The starting design is a 117-residue nanobody (VHH) directed against a bacterial addiction module toxin, RelE. All structures here are modeled, and every effect on binding is a prediction drawn from them rather than a measurement.

Target sequence: MPCTVTIDPNKYIQRFFGKHSQLEADIRHNIQHTLPEIIEHRPHKIKPAYHLKRGNRTILEYKIVVGSHNFRAAYTQDGEQVELFYITSTTIKREFVKELAGTTLVD

Starting nanobody sequence: QLQLVESGGGLVQAGGSMRLSCAASGFTGDYETGWHRQAPGKQRELVAKILVGLALYDDSVKGRFTISRDNTKNTVYLQMNSLKVEDTAVYYCAAEIFDEAGEETYWGQGTQVTVSS

A model of the two together, with the target as the first chain:
């Protein structure tokens, strides 16, 4: 069955979309259509955000490309349920992981 | 000393089944474990991997292969059913350890799986 992707409306997501409001529709569309395709058909692209956990699940990272803009996102997966809970313009993986580890979103 | 030991490979007829095992020793904490395969003249490719609470499969094996993990034995299994000649490859167990410094990948020696028609 195809996965269901939700975007958690936490303060970090709200702040991100506030800063990128003109791209919000495109980013949401990418998340709803491209991420499920990767999860279903391209598991070699699915990578952990190093050691980080949320709700005792491995945090996974996803690179969002919309036009010339690149972002990196974090999500967890429980069966067919995917929760994307963080997006940032920080695209270098080590810096993304460090940034995410400093939030209240991780275990 | 971190070590991965595969077992279970061999010769099997098409349509048959085979179970691969990967015993991990020396690993502490959480780690990703998976199986890759390399057919002659091809690049090593992911077959299946298992994360905490999540199993993922390449499209070519979905519905036929099942990955599982026994945490009490630190062993990962690959149950392969409905085997096809194109599944013939050397199968490698892999483990990825993640910490604040980054990630490291460890590989087993590989086990040959040959599927005859």
């Amino acid at each position: 069955m195809p996965c269901t992707v939700t975007i958690d409306p936490n303060k970090y997501i709200q702040r991100f979309f506030g800063k990128h409001s003109q791209l919000e529709a495109d980013i949401r569309h990418n998340i709803q259509h491209t991420l499920p395709e990767i999860i279903e058909h391209r598991p070699h692209k699915i990578k952990p955000a190093y050691h980080l956990k949320r709700g005792n699940r491995t945090i996974l990272e996803y690179k969002i490309v919309v036009g010339s803009h690149n972002f990196r996102a974090a999500y967890t997966q429980d069966g067919e349920q995917v929760e994307l809970f963080y997006i940032t313009s920080t695209t270098i993986k080590r810096e993304f992981v460090k940034e995410l580890a400093g939030t209240t979103l991780v275990d | 000393q971190l070590q991965l030991v595969e077992s279970g490979g061999g010769l099997v007829q098409a349509g048959g089944s085979m179970r691969l095992s990967c015993a991990a020793s020396g690993f502490t904490g959480d780690y990703e474990t998976g199986w890759h395969r390399q057919a002659p003249g091809k690049q090593r490719e992911l077959v299946a991997k298992i994360l905490v609470g999540l199993a993922l499969y390449d499209d070519s094996v979905k519905g036929r292969f099942t990955i599982s993990r026994d945490n009490t034995k630190n062993t990962v299994y690959l149950q392969m059913n409905s085997l096809k000649v194109e599944d013939t490859a050397v199968y490698y167990c892999a483990a990825e350890i993640f910490d604040e410094a980054g990630e490291e990948t460890y590989w087993g020696q590989g086990t040959q799986v040959t599927v005859s028609s």

Residues are numbered sequentially along each chain, not by an antibody scheme. The nanobody uses its framework as well as its loops. Framework L46 rests on target P43 and H44, D59 hydrogen-bonds to target H41, and K62 forms a salt bridge and a backbone hydrogen bond with target E40. In CDR1, D30 pairs with target K53. In CDR2, L54 and L56 lie against target Q77 and I46, respectively, while K49 hydrogen-bonds to the I46 backbone and sits near the like charge of target K47. In CDR3, F98 covers target P48 and Y50. This design serves as the first lead.

One would expect the Y57N mutant to bind more weakly than the starting design. Binder Y57, in CDR2, only grazes target P43, yet with asparagine the nanobody has no reliable placement. So slight a contact does not explain the loss; the ring may instead support the nanobody's own structure.

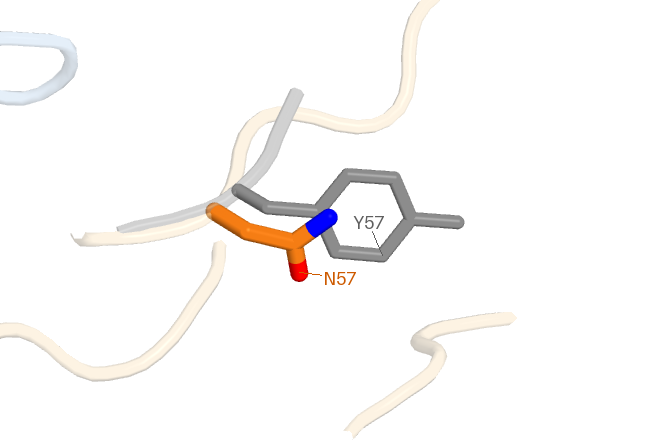
Y57N is shown with the old side chain in gray and the new in orange; target residues, blue in these close-ups, are too distant to appear here. These views use one predicted model apiece and draw its polar contacts as dashes; the text goes by what most predictions agree on, which may be fewer bonds.

In this binder, G102F is predicted to reduce binding. The CDR3 glycine lightly brushes target Y50, and the mutant cannot be positioned with confidence. The loop may lack room for a ring, or may need glycine's backbone freedom.

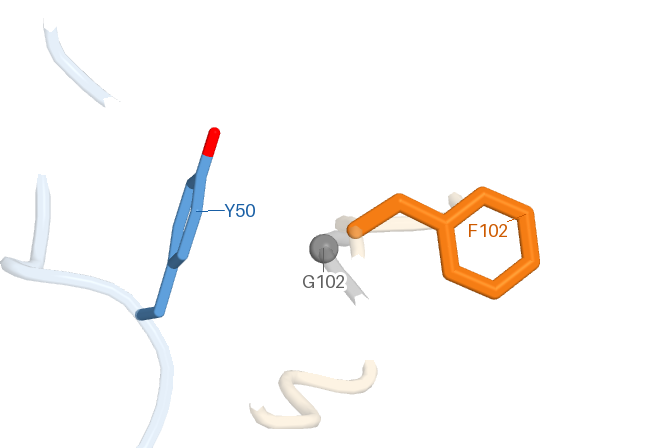
G102F is laid onto the earlier design's pose, beside target Y50.

The binder with G102V is a predicted match for the current lead, which stays unchanged. Valine gives up the faint touch on target Y50 and makes no lasting contact of its own. Glycine therefore appears dispensable, making bulk the likelier problem with phenylalanine.

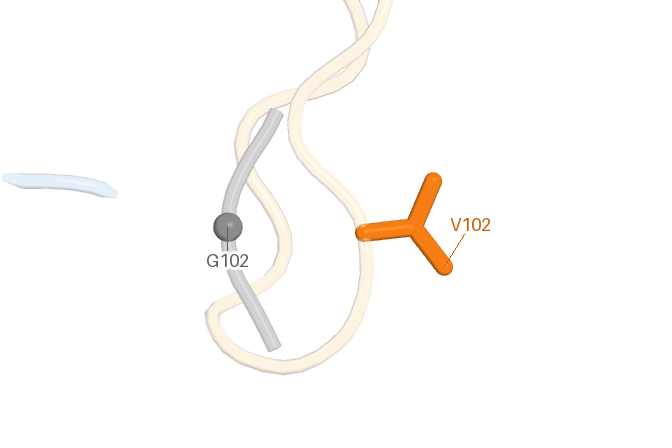
G102V is shown with the old binder laid onto the new pose and no target residue close enough to draw.

With L51V, the modeled complex seems more loosely bound. Binder L51, in CDR2, just reaches target T58 and L60, whereas the valine mutant has no well-defined binding mode. A shorter side chain that branches near the backbone may fill this space less well.

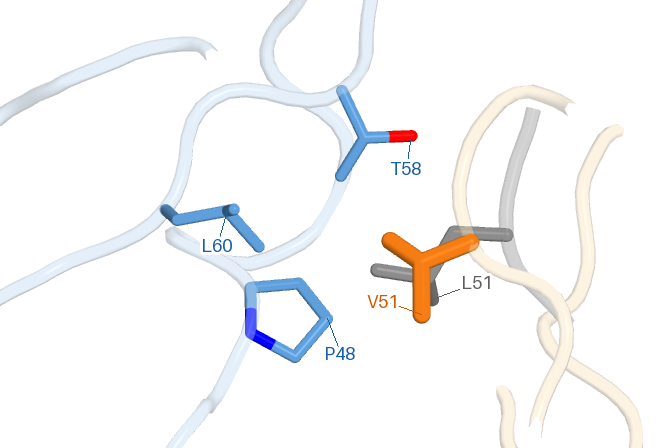
L51V is laid onto the earlier design's pose, with target P48, T58 and L60.

Y57L probably leaves the binder holding the target less tightly, according to the prediction. The marginal contact with target P43 gives way to an uncertain pose. Since leucine is nonpolar, hydrophobicity alone seems unable to stand in for the tyrosine ring.

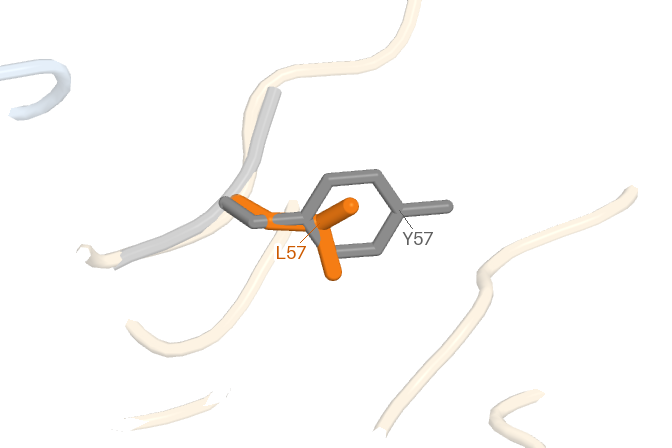
Y57L is laid onto the earlier design's pose, with no target residue in drawing range.

One would expect the L51N mutant to bind more weakly than the current lead. Leucine's light contacts with target T58 and L60 are again exchanged for an unreliable placement. Asparagine is similar in size but polar, so the two replacements together suggest that both reach and nonpolar character matter.

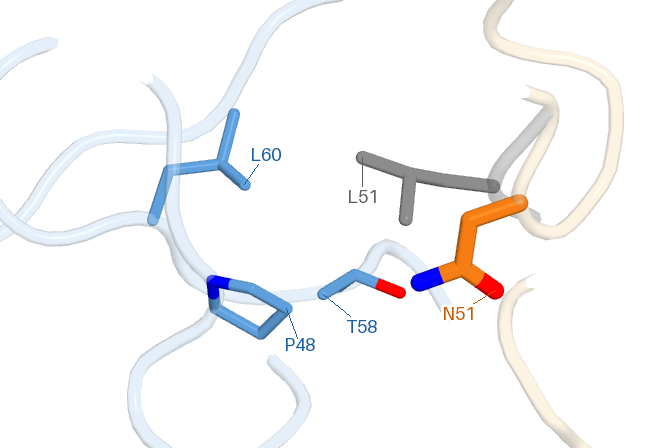
L51N is superimposed on the earlier design's pose, near target P48, T58 and L60.

In this binder, K49W lowers predicted binding. It removes a positive charge near target K47, but also the amine that hydrogen-bonds to the backbone of target I46, and no convincing pose emerges. The lost bond or the bulky indole may outweigh any relief from repulsion.

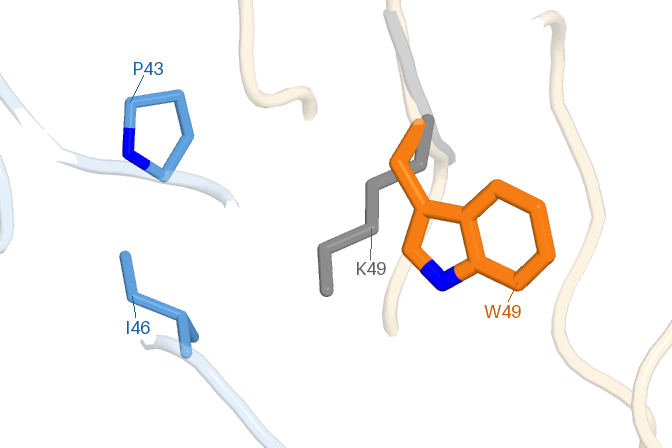
K49W is laid onto the earlier design's pose, with target P43 and I46.

The F98Y mutant is a stronger predicted binder and becomes the current lead. Tyrosine keeps the ring against target P48 and Y50, and a backbone hydrogen bond appears between binder A101 and target R94. The added hydroxyl has no evident partner on the target, so the benefit may come from a small adjustment of CDR3.

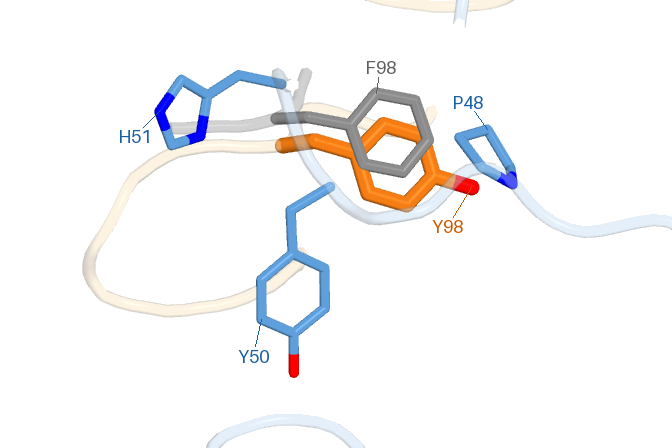
F98Y is shown with target P48, Y50 and H51.

With G102W added to this lead, the modeled complex seems far more loosely bound. Glycine here skims target Y50 and R94, and tryptophan leaves the nanobody without a dependable pose. This fits a space that accepts valine but not a large aromatic group.

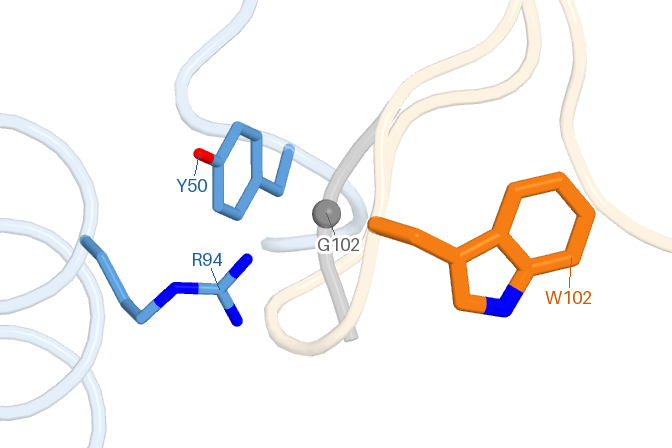
G102W is laid onto the earlier design's pose, with target Y50 and R94.

Y57L, now in the F98Y background, is predicted to leave the binder much less tightly attached. As before, tyrosine scarcely meets target P43, and the leucine mutant cannot be placed reliably. The repeated result supports an indirect, structural role for the ring.

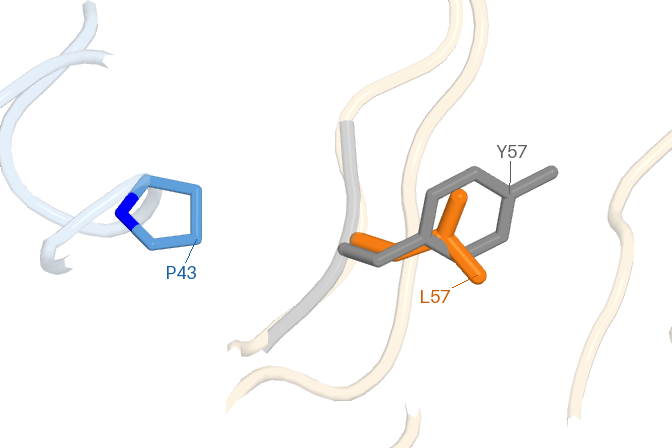
Y57L is superimposed on the earlier design's pose, beside target P43.

One would expect the E32F mutant to bind far more tightly than the current lead, and it is carried forward with F98Y. The CDR1 glutamate lies against target P48 alone, while phenylalanine covers both I46 and P48. An aromatic ring plausibly suits this nonpolar patch better than a carboxylate, which is costly to take out of water.

The surrounding interface also shifts. Binder L51 settles against target T58, L56 against target P43, and Y98 against target K47, and binder K49 is no longer close to the charge of K47. The bond from binder A101 to target R94 is lost, as is a contact between binder E103 and target Y50.

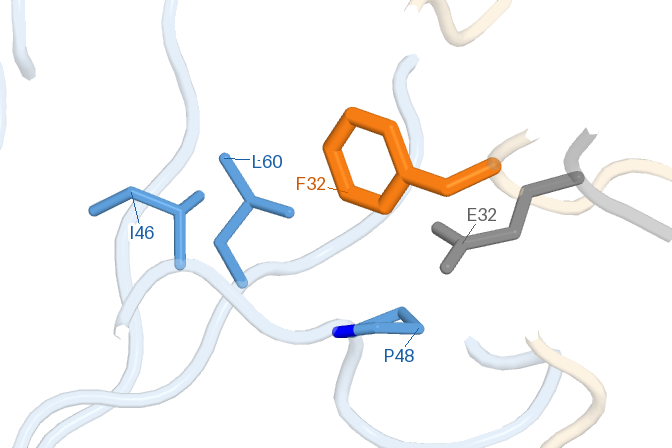
E32F is shown with target I46, P48 and L60.

In this binder, L56S sharply reduces predicted binding. The CDR2 leucine spans target P43 and I46, and with serine the binding mode becomes uncertain. A small polar side chain presumably cannot cover these two nonpolar residues.

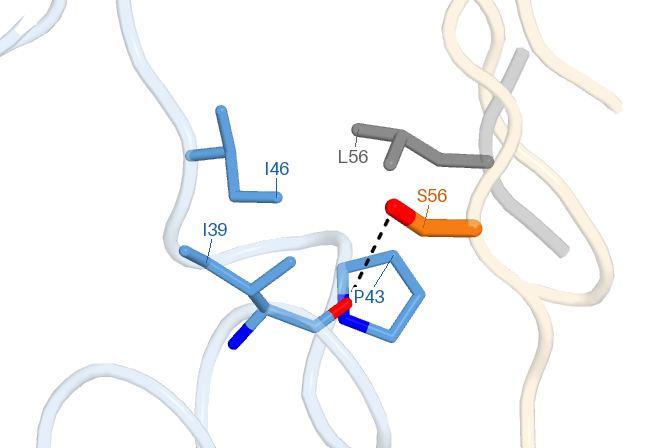
L56S is shown with target I39, P43 and I46.

The binder with D58R is computed to be comparable to the current lead, and the replacement is not kept. Either side chain at this CDR2 position only brushes target P43. A hydrogen bond that binder K49 makes to the P43 backbone in the lead disappears, without evident net cost. Charge at position 58 seems to matter little.

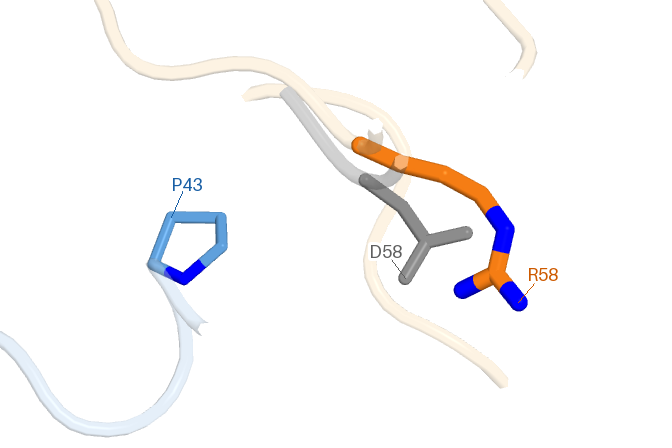
D58R is shown beside target P43.

With A101D, the modeled complex seems about as tightly bound, so alanine stays. This CDR3 alanine has a glancing contact with target R94, and aspartate finds no steady partner. An acid placed near an arginine does not necessarily form a salt bridge.

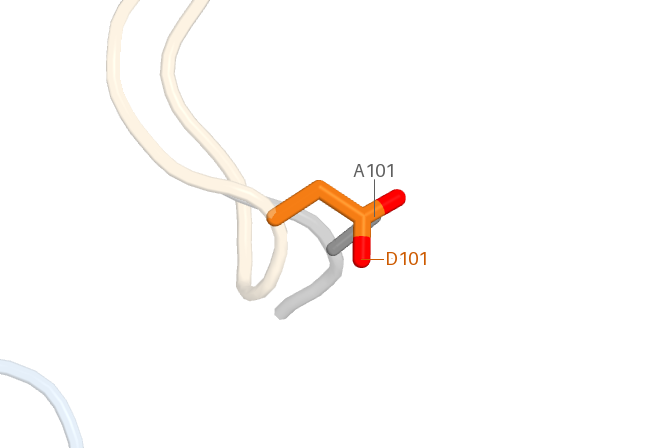
A101D is shown with no target residue near enough to draw.

Y57F probably leaves predicted binding where it is, and the lead is unchanged. Both rings make only faint contact with target E40 and P43. Set beside the asparagine and leucine mutants, this suggests that the position needs an aromatic ring but not the hydroxyl.

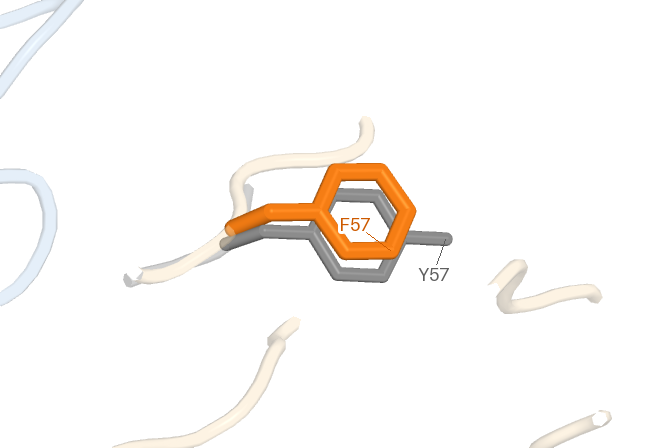
Y57F is shown with no target residue in drawing range.

One would expect the D99P mutant to bind about as tightly as the current lead, and it is not adopted. The CDR3 aspartate rests on target H51, whereas proline merely grazes target Y50. Binder E96 gains a salt bridge to target K47, but binder K49 again lies near that same positive charge. These changes may offset one another.

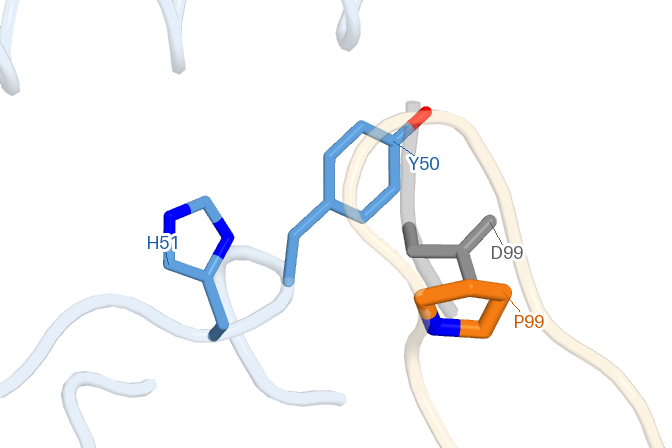
D99P is shown with target Y50 and H51.

In this binder, V52N boosts predicted binding, and it joins E32F and F98Y in the current lead. The CDR2 valine has no stable target contact, while asparagine hydrogen-bonds to target T58 and to the backbone of target N56. Binder F32 also reaches target L60, and binder L51 meets target P48. The amide seems to anchor CDR2 to this polar loop and may tighten the neighboring packing.

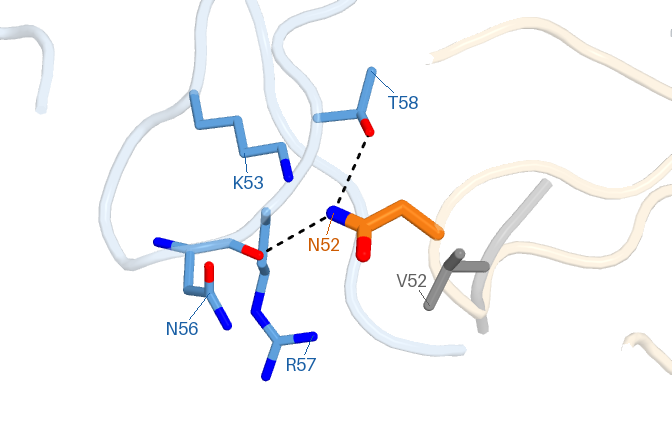
V52N is shown with target K53, N56, R57 and T58.

The binder with Y57F, now alongside V52N, is again predicted to be on a par with the current lead, which retains tyrosine. Tyrosine lightly touches target P43, and phenylalanine is just as peripheral to target E40 and P43. The hydroxyl still appears unnecessary.

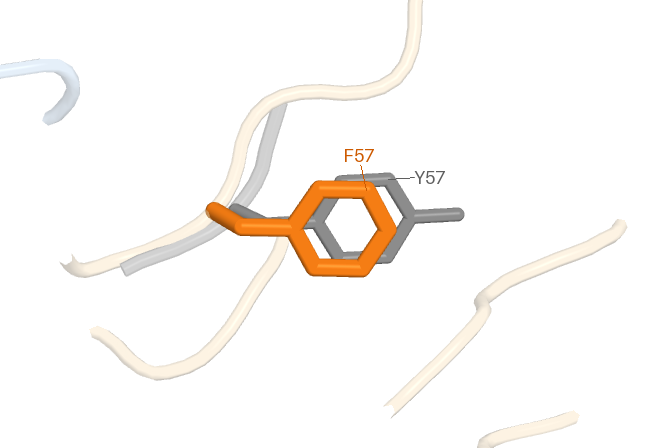
Y57F is shown without target residues, none being close enough to draw.

With L54T, the modeled complex seems far more loosely bound, and leucine is retained. This CDR2 leucine lies against target Q77, which threonine hardly reaches. Glutamine offers methylene groups for packing despite its polar tip, and losing that surface may contribute, although this contact alone may not explain so large a drop.

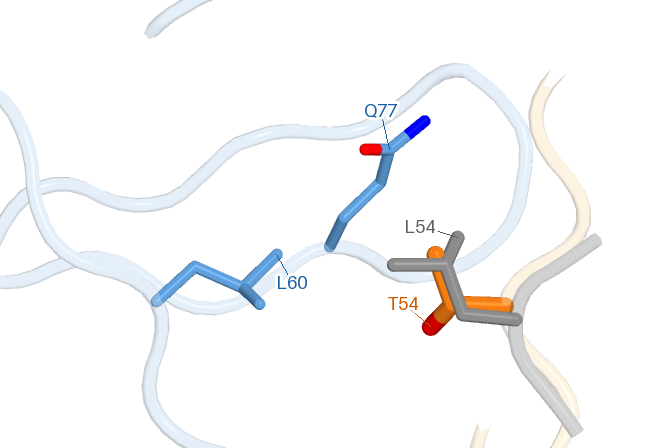
L54T is shown with target L60 and Q77.

The best design in the series carries E32F, V52N and F98Y. It is predicted to bind far better than the starting design, and its interface is modeled with confidence.

Final nanobody sequence: QLQLVESGGGLVQAGGSMRLSCAASGFTGDYFTGWHRQAPGKQRELVAKILNGLALYDDSVKGRFTISRDNTKNTVYLQMNSLKVEDTAVYYCAAEIYDEAGEETYWGQGTQVTVSS

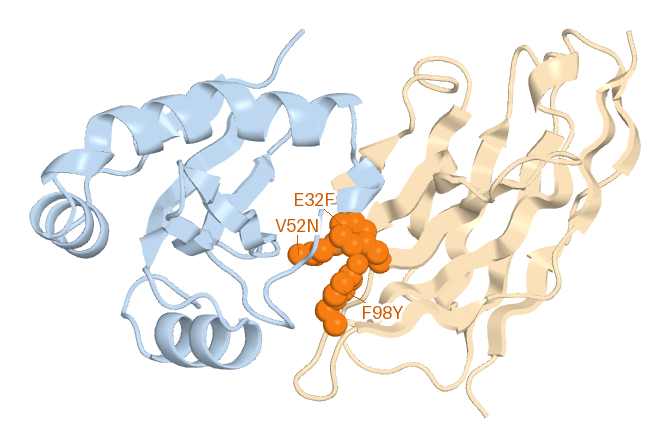
The whole final complex shows the target in pale blue and the binder in pale orange, with the E32F, V52N and F98Y side chains as orange spheres.

Against this target, the predictions favor nonpolar coverage of target P43, I46, P48 and L60. The binder supplies it with phenylalanine at 32, tyrosine at 98 and leucines at 46, 51 and 56, with a further leucine at 54 against target Q77. They also favor hydrogen bonds beside that patch, from binder N52 to target N56 and T58, and from binder K49 to the backbone of target P43 and I46. The final model adds contacts from binder D30, D59, K62, E100 and E103 to target K53, H41, E40, Y50 and K47, respectively, though these positions, like L46, are not tested by replacement.

The predictions favor keeping an aromatic ring at binder position 57, even though it makes little contact, and are indifferent to the replacements tried at 58, 99 and 101. They disfavor glutamate at 32, shorter or more polar substitutes for the leucines at 51, 54 and 56, tryptophan at 49, and large aromatic side chains at 102.